# Fitting a minibinder to a rhodanese-like domain

A tryptophan sits at one edge of this site, beside a patch of phenylalanine, methionine and leucine side chains bordered by glutamates. The target is a rhodanese-like domain-containing protein from Elusimicrobia bacterium UBA7019, and the binder is a 90-residue minibinder that meets it mainly through helix 2.

Target sequence: MVKEISAQDFVKLDKTKITIIDMREETEYSDSHFEGSINIPVSKFWAGIDSIPKGKAVYVFCNSGYFSEEMVILLEERGYDATNVLGGYKEIKNFMI

Starting binder: MSEAVRLLDESVEAAKKLVEALKAGDEESAQYNNMHAIVLLIKYKRLQQRKGNTEKANKAAEIIELIKYRPEEAYELAKEARKLLGEDDQ

Here is the predicted structure of the unmutated complex.
């Protein structure tokens, strides 16, 4: 339904060529996060979605992936090239080292 | 029950929770249910576009915009959409 990428493949992408959105709450993001990601918590998504720059592919995740799928749908409606990162930060952190 | 009607029914439920959250001052629940209600209506719109049901898809798009700008009316808008659009195309 929406575009998806595995966490393993996601961490291999050139971070300078993409926009990375972490939807986890601010306290989780501050504790640890994927380098280069922008924090737009679910609780603030309407205000944050309008600030996402155009022109780069957008990759979105949360803790486990369900809410980031809905964000991808909203981004697509606004003309973004958006992809959901499967498994969320839980999976991403396993490949960050 | 058709997938289209299921999406409308689920959108009514999400919109009800949105309005309840707004009344309770629960901003986080309101933001979540607003997003969820709108996504369900987007899925409905896309389904009707794939079927060639342009009038229903356009009406869904109108309701999506109304909910974005008037979230406190979302429950009544979603119920109206369910009533107006909820017939199967068979």
């Amino acid at each position: 339904m929406v575009k998806e990428i595995s966490a393993q493949d996601f961490v291999k992408l050139d971070k300078t060529k993409i926009t990375i959105i972490d939807m986890r709450e601010e306290t989780e993001y501050s504790d640890s996060h994927f380098e280069g990601s922008i924090n737009i918590p679910v609780s603030k998504f309407w205000a944050g979605i309008d600030s996402i720059p155009k022109g780069k592919a957008v990759y979105v995740f949360c803790n486990s992936g369900y809410f980031s799928e809905e964000m991808v749908i909203l981004l697509e409606e606004r003309g973004y090239d958006a992809t959901n990162v499967l498994g969320g930060y839980k999976e991403i952190k396993n490949f960050m080292i | 029950m058709s997938e289209a009607v299921r999406l409308l029914d689920e959108s009514v439920e999400a919109a009800k929770k949105l309005v309840e959250a707004l009344k309770a001052g629960d901003e986080e629940s309101a933001q979540y249910n607003n997003m969820h209600a709108i996504v369900l209506l987007i899925k409905y719109k896309r389904l009707q576009q794939r079927k060639g049901n342009t009038e229903k898809a356009n009406k869904a798009a109108e309701i999506i915009e109304l909910i974005k700008y008037r979230p406190e009316e979302a429950y009544e808008l979603a119920k109206e959409a369910r009533k107006l659009l909820g017939e199967d195309d068979q």

Every structure and every effect on binding here is a computer prediction, not a measurement. Edits are always in the binder, and each design is compared with the baseline, the best design so far.

## 1. How is binding affected by Y32F and I42L?

Negatively, in the prediction. Both edits in helix 2 keep the old partners: Phe32 lies against the target's Phe67, and Leu42 against its Ile73 and Glu77. The contacts do not explain the loss, and neither edit can be singled out. The starting design remains the baseline.

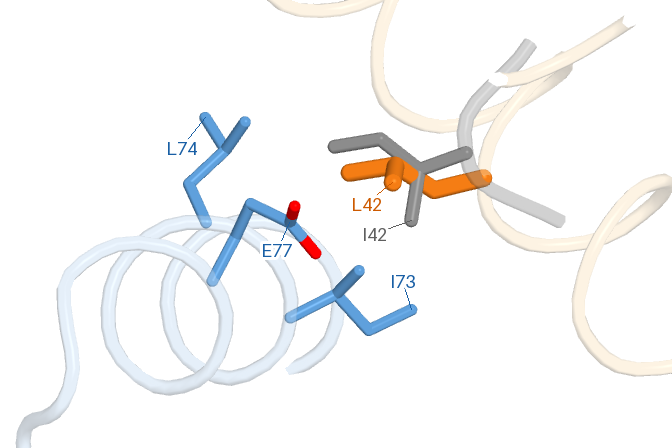
I42L near the target's Ile73, Leu74 and Glu77, with the old side chain gray, the new one orange and target residues blue. Dashes in these pictures mark polar contacts in a single prediction; the text follows the consensus of the predictions, so the two can differ.

## 2. Does S29A leave binding intact?

Yes, predicted binding is essentially untouched. Neither serine nor alanine at this helix 2 position makes steady contact with the target, so the missing hydroxyl probably matters little. The edit is not kept.

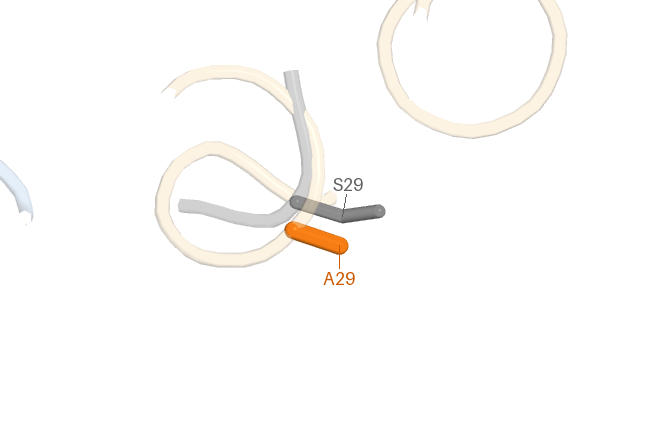
S29A, with no target residue close enough to be drawn.

## 3. Does I42F undermine what the baseline does well?

Yes, it weakens predicted binding. The binder's Ile42 rests against the target's Ile73 and Glu77, whereas phenylalanine keeps Glu77 and trades Ile73 for Leu74. A flat ring may fit this stretch of helix less well than a compact, branched chain. Isoleucine stays.

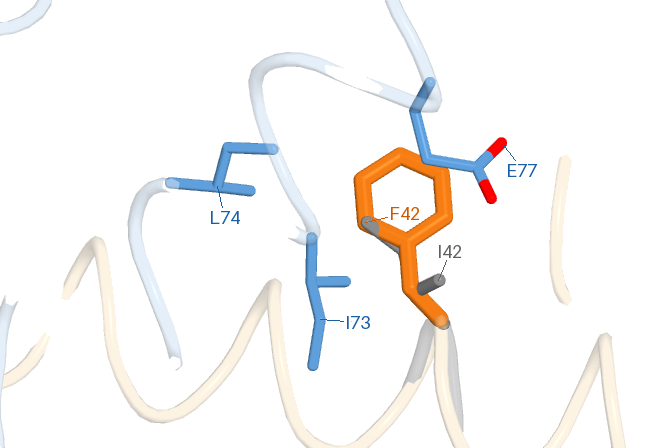
I42F near the target's Ile73, Leu74 and Glu77.

## 4. How is binding affected by K45H?

It is predicted to suffer. Lys45, in the binder's helix 2, forms a salt bridge with the target's Glu77, while the shorter, mostly neutral histidine finds no steady partner. The binder's Ile38 also leaves the target's Trp46. The lost charge pair is the likeliest cause, and lysine stays.

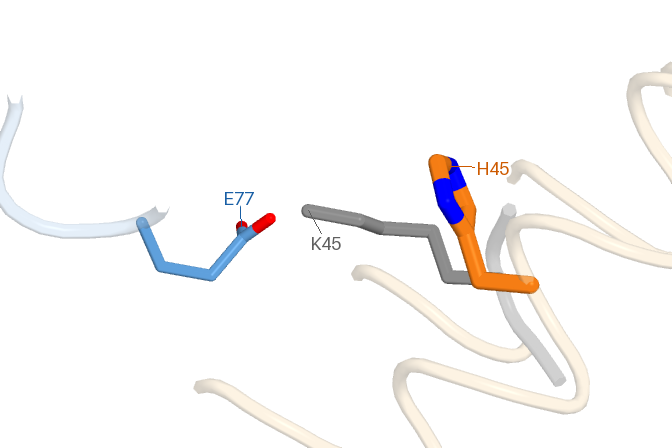
K45H near the target's Glu77.

## 5. Do E28L and Q31G leave binding intact?

Yes, and they improve predicted binding greatly. The binder's Glu28 sits close to the like charge of the target's Glu25; leucine removes that repulsion and touches Glu25 and Val42. A helical turn along, Gln31 leans on the target's Ser43, whereas glycine only grazes its Val42, Ser43 and Phe45.

Losing that side chain may let the helix settle closer, since the binder's Asn34 now reaches the target's Phe45, and Met35 gains its Met23 and Met71, though some contacts with its Ile73 and Leu74 go. The edits share the credit, and this design becomes the baseline.

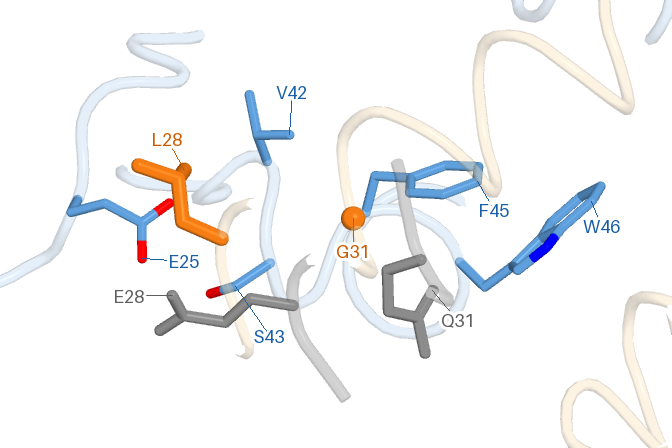
Q31G and E28L near the target's Glu25, Val42, Ser43, Phe45 and Trp46.

## 6. Does K68E undermine the baseline's hold on the target?

No, it keeps pace in the prediction. Lys68, in the binder's helix 3, pairs with the target's Asp50 but lies near its positive Arg78. Glutamate pairs with Arg78 instead, and both side chains touch the target's Trp46. The exchange of salt bridges appears to even out, so lysine stays.

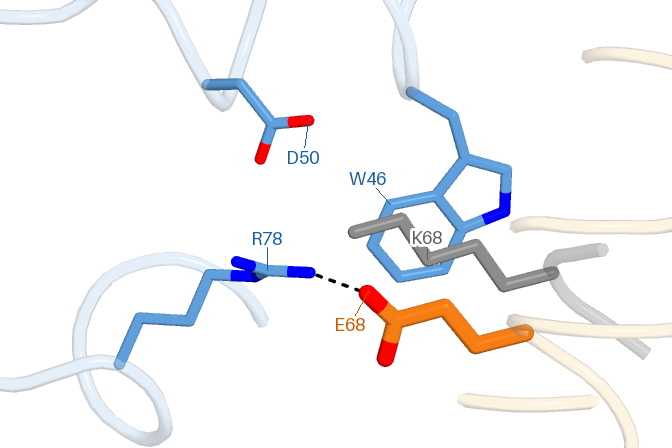
K68E near the target's Trp46, Asp50 and Arg78.

## 7. How is binding affected by L28V and G31K?

Very negatively, by the computation. The shorter Val28 loses the target's Glu25 and Val42, while Lys31 presses on its Ser43 and hydrogen bonds to that residue's backbone. The binder's Asn34 and Met35 both lose the target's Phe45. The lysine may prop the helix away, though the valine could contribute too. Neither edit is kept.

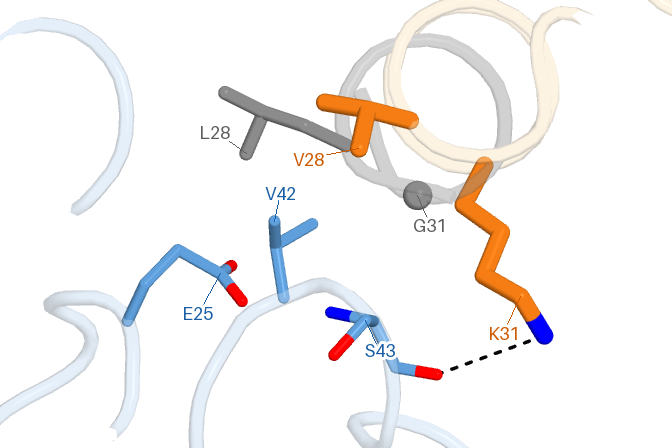
G31K and L28V near the target's Glu25, Val42 and Ser43.

## 8. Does R46T leave binding intact?

Yes, the predicted binding hardly moves. Arg46, in the binder's helix 2, forms a salt bridge with the target's Glu77, and threonine has no steady contact. That bridge seems dispensable, perhaps because the binder's Lys45 also serves Glu77. The baseline is unchanged.

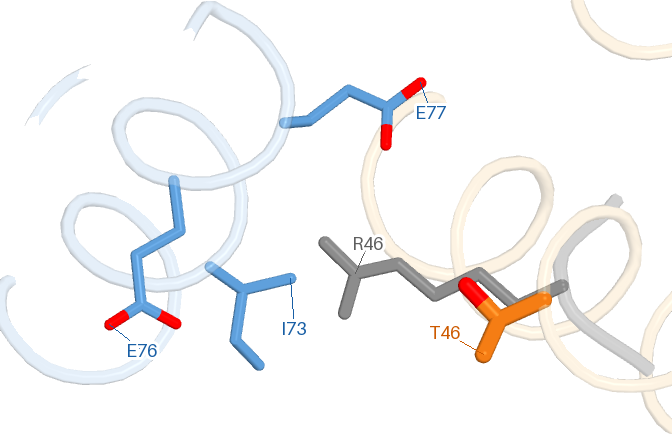
R46T near the target's Ile73, Glu76 and Glu77.

## 9. Does Y32Q undermine what the baseline has going for it?

No, it builds on it, with better predicted binding. The binder's Tyr32 lies against the target's Phe67; glutamine keeps that contact and adds the target's Val42, which Leu28 gives up. The binder's Arg46 also gains a salt bridge with the target's Glu76. A slimmer, flexible side chain may fit here more easily than a ring. This is the new baseline.

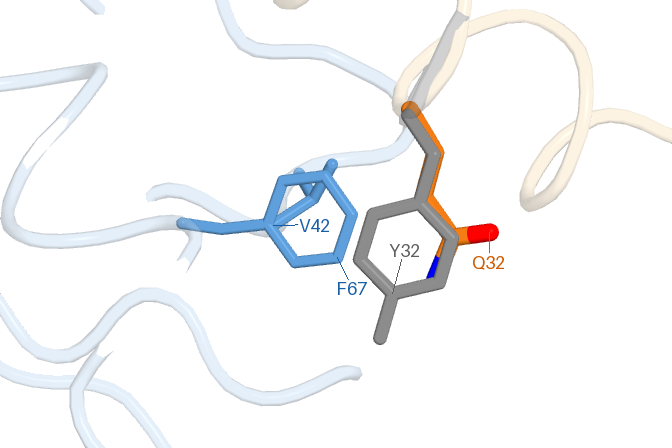
Y32Q near the target's Val42 and Phe67.

## 10. How is binding affected by V39G?

Predicted binding weakens. Val39, in the binder's helix 2, nestles against the target's Glu70 and Ile73, and glycine touches neither steadily. The edit probably leaves a gap and may also loosen the helix. Valine stays.

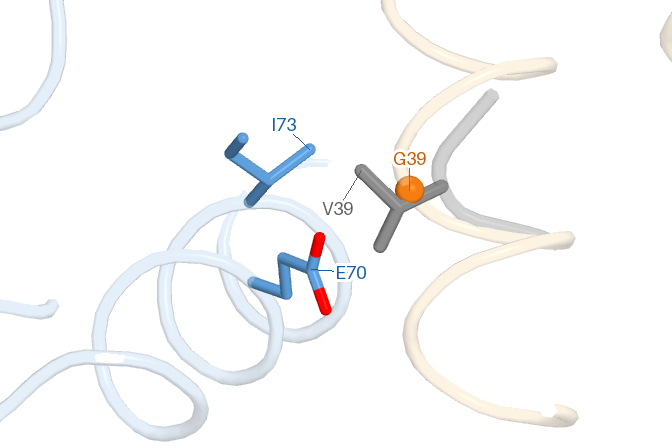
V39G near the target's Glu70 and Ile73.

## 11. Do N34F and K68Q leave binding intact?

No, they impair predicted binding. The binder's Asn34 touches the target's Phe45 and hydrogen bonds to its Trp46; phenylalanine touches both but cannot make that bond. Gln68 only brushes Trp46, where lysine rests against it, and the binder's Ile38 loses it too. Poorer contact around the tryptophan may explain the result, with either edit contributing. Both are dropped.

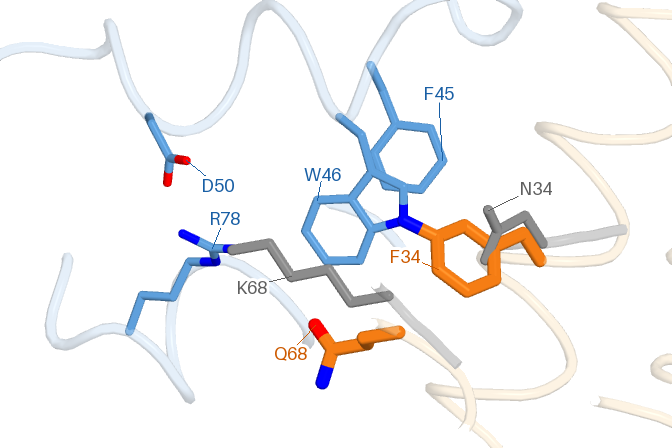
N34F and K68Q near the target's Phe45, Trp46, Asp50 and Arg78.

## 12. Do Q32R and M35F undermine the baseline's strengths?

Yes, predicted binding falls sharply. Arg32 keeps glutamine's partners, the target's Val42 and Phe67. Phe35 keeps methionine's, the target's Met23, Phe45, Phe67, Glu70 and Met71, and adds its Val42 and Leu74.

However, the binder's Asn34 loses its hydrogen bond to the target's Trp46. The ring may be too bulky for this central patch despite touching more of it, although the arginine cannot be cleared of blame. The baseline stands.

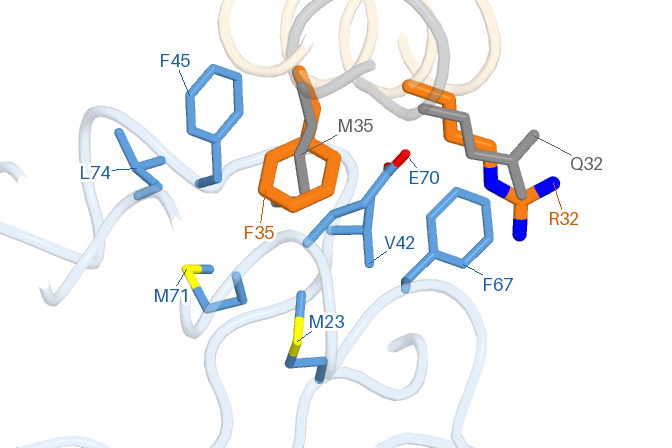
M35F and Q32R near the target's Met23, Val42, Phe45, Phe67, Glu70, Met71 and Leu74.

## 13. How is binding affected by R46L?

It isn't, really, in the prediction. The binder's Arg46 has salt bridges to the target's Glu76 and Glu77, while leucine merely skims Glu77. Elsewhere, the binder's Glu65 pairs with the target's Arg78. As with threonine, the arginine's charge seems to count for little. The edit is not carried forward.

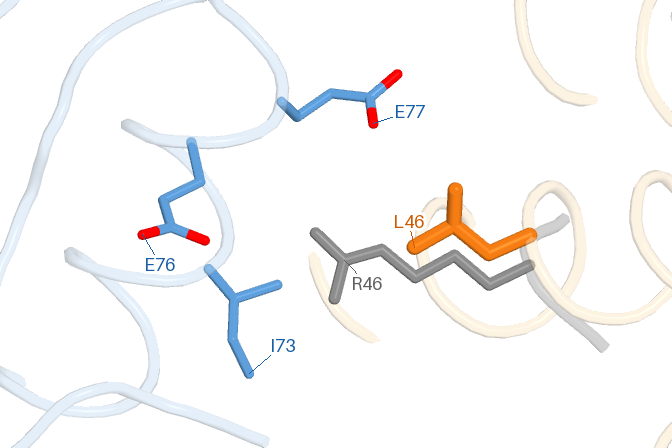
R46L near the target's Ile73, Glu76 and Glu77.

## 14. Do M35L and R46M leave binding intact?

Yes, and they improve it in the prediction. Leu35 gives up the target's Met23 and gains its Leu74, keeping Phe45, Phe67, Glu70 and Met71. Met46 loses arginine's salt bridges and has no steady contact, while the binder's Glu65 again pairs with the target's Arg78.

Since other replacements of the binder's Arg46 change little, a snug fit for leucine is a plausible explanation, but M35L is never tested alone. Both edits enter the baseline.

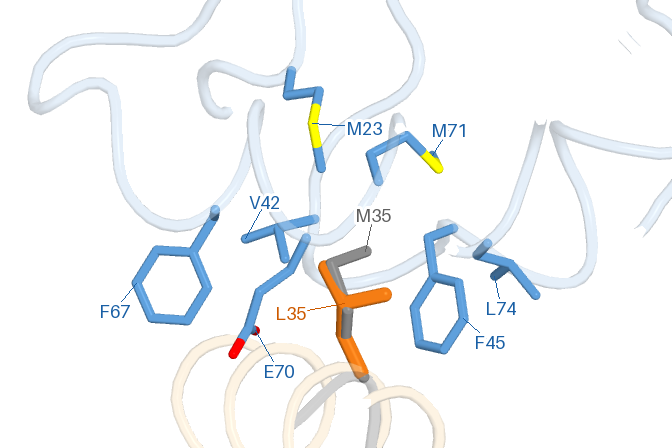
M35L near the target's Met23, Val42, Phe45, Phe67, Glu70, Met71 and Leu74.

## 15. Does G31W undermine what the baseline does well?

Yes, it severely weakens predicted binding. Where glycine hardly meets the target, tryptophan presses on its Val42, Ser43 and Trp46 and hydrogen bonds to the Ser43 backbone. In exchange, the binder's Gln32, Asn34 and Leu35 lose the target's Val42, Phe45 and Glu70, respectively. This lone edit suggests that bulk here wedges the helix out of place. Glycine stays.

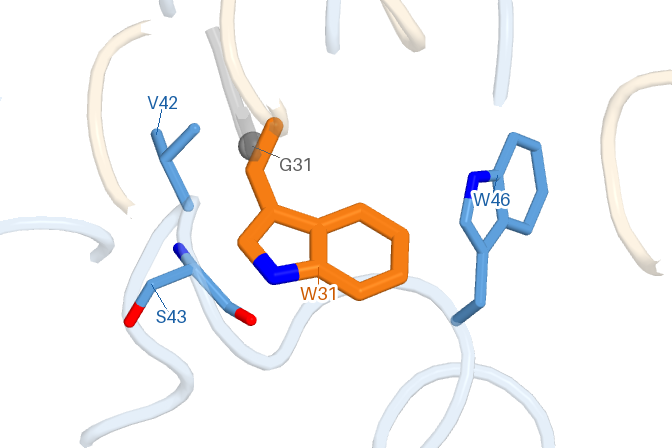
G31W near the target's Val42, Ser43 and Trp46.

## 16. How is binding affected by H36F and I42L?

Negatively, according to the prediction. His36, in the binder's helix 2, hydrogen bonds to the target's Tyr66 and Glu70; phenylalanine touches these and Phe67 but cannot form such bonds. Leu42 adds the target's Ile73 to its Leu74 and Glu77. The lost hydrogen bonds are a plausible cause, but I42L also appears in the weaker design 1. Neither edit is kept.

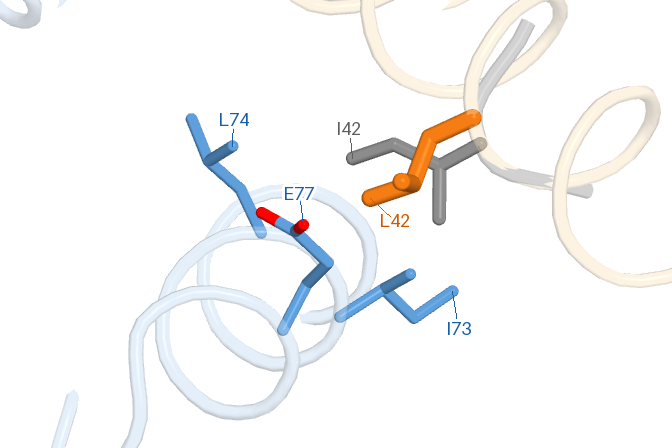
I42L near the target's Ile73, Leu74 and Glu77.

## 17. Do N34A and L35A leave binding intact?

No, they badly impair predicted binding. Ala34 loses the target's Phe45 and the hydrogen bond to its Trp46. Ala35 loses the target's Phe45 and Phe67 and only grazes its Glu70, Met71 and Leu74. Together the edits probably hollow out the middle of the interface, and the baseline stands.

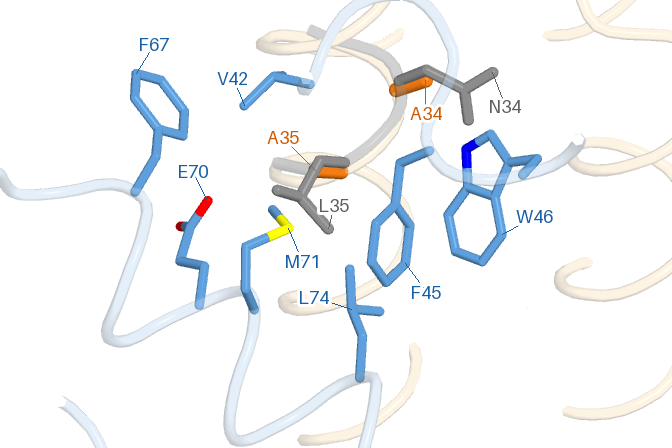
L35A and N34A near the target's Val42, Phe45, Trp46, Phe67, Glu70, Met71 and Leu74.

## 18. Do E27H and L28I undermine the baseline's hold?

No, predicted binding keeps pace. The binder's Glu27 lightly brushes the target's Ser43 and Lys44, and histidine brushes only Ser43. Ile28 meets the target's Glu25 just as leucine does. This edge of helix 2 seems to tolerate modest changes, and neither edit is adopted.

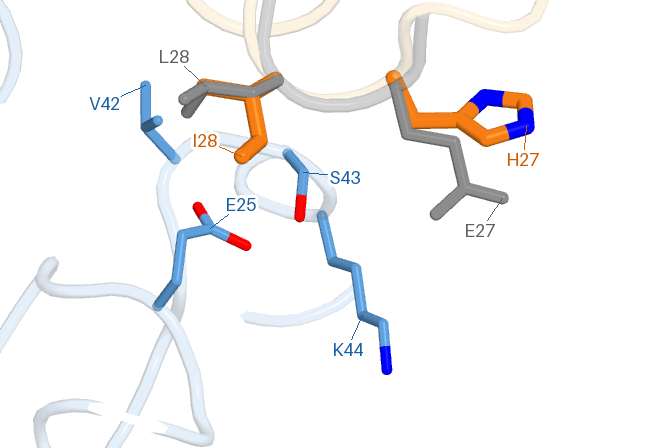
L28I and E27H near the target's Glu25, Val42, Ser43 and Lys44.

## 19. How is binding affected by E27A and L35E?

Very negatively in the prediction, which no longer places the binder with any confidence, so no new contacts can be described. Before the edits, the binder's Glu27 is peripheral, while Leu35 fills the hydrophobic patch next to the target's Glu70. Burying a negative charge there is the likelier problem, though the edits are not separated. Both are dropped.

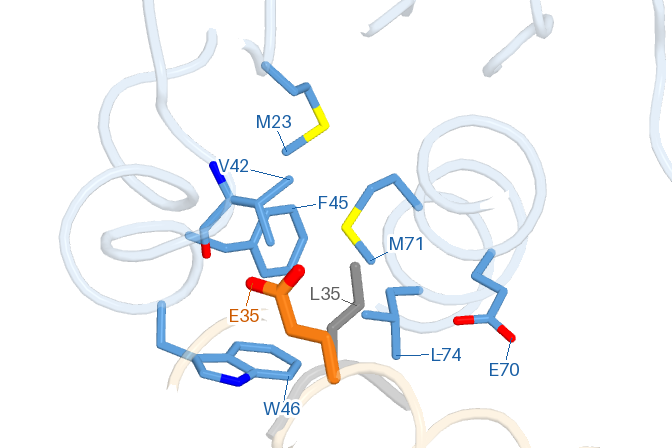
L35E near the target's Met23, Val42, Phe45, Trp46, Glu70, Met71 and Leu74.

## What does this target want from a binder?

Design 14 is the best overall, carrying E28L, Q31G, Y32Q, M35L and R46M. It is predicted to bind far better than the start, and its interface is modelled with confidence.

Final binder: MSEAVRLLDESVEAAKKLVEALKAGDELSAGQNNLHAIVLLIKYKMLQQRKGNTEKANKAAEIIELIKYRPEEAYELAKEARKLLGEDDQ

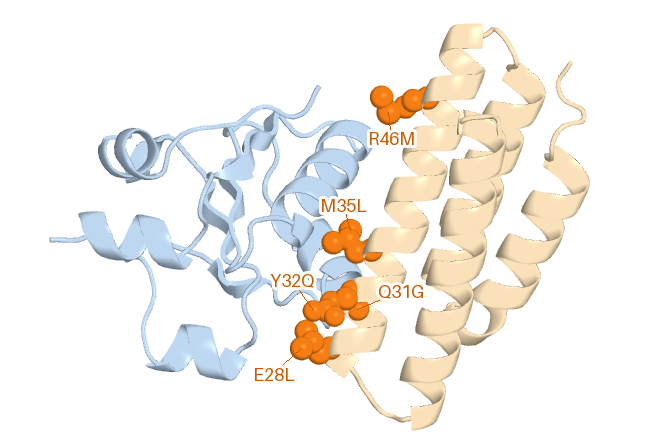
The final complex, with the target pale blue, the binder pale orange and side chains that differ from the start as orange spheres.

The predictions favor a medium-sized hydrophobic side chain such as leucine at binder position 35, facing the target's Phe45, Phe67, Met71 and Leu74. They favor glycine at 31, leucine or isoleucine at 28 beside the target's Glu25, and glutamine at 32. Further along, the binder's Val39 and Ile42 supply compact contacts with the target's helix.

The favored polar contacts are the binder's Lys45 with the target's Glu77 and, less certainly, Asn34 with its Trp46 and His36 with its Tyr66 and Glu70. Binder positions 27, 29 and 46 look tolerant, and 68 accepts either charge.

The predictions argue against bulk at binder position 31, a ring at 42 and glycine at 39. From paired edits, they also warn against an acid at 28 and against phenylalanine, alanine or glutamate at 35. Extra contacts at one position appear to be worth little if they displace the rest of the helix.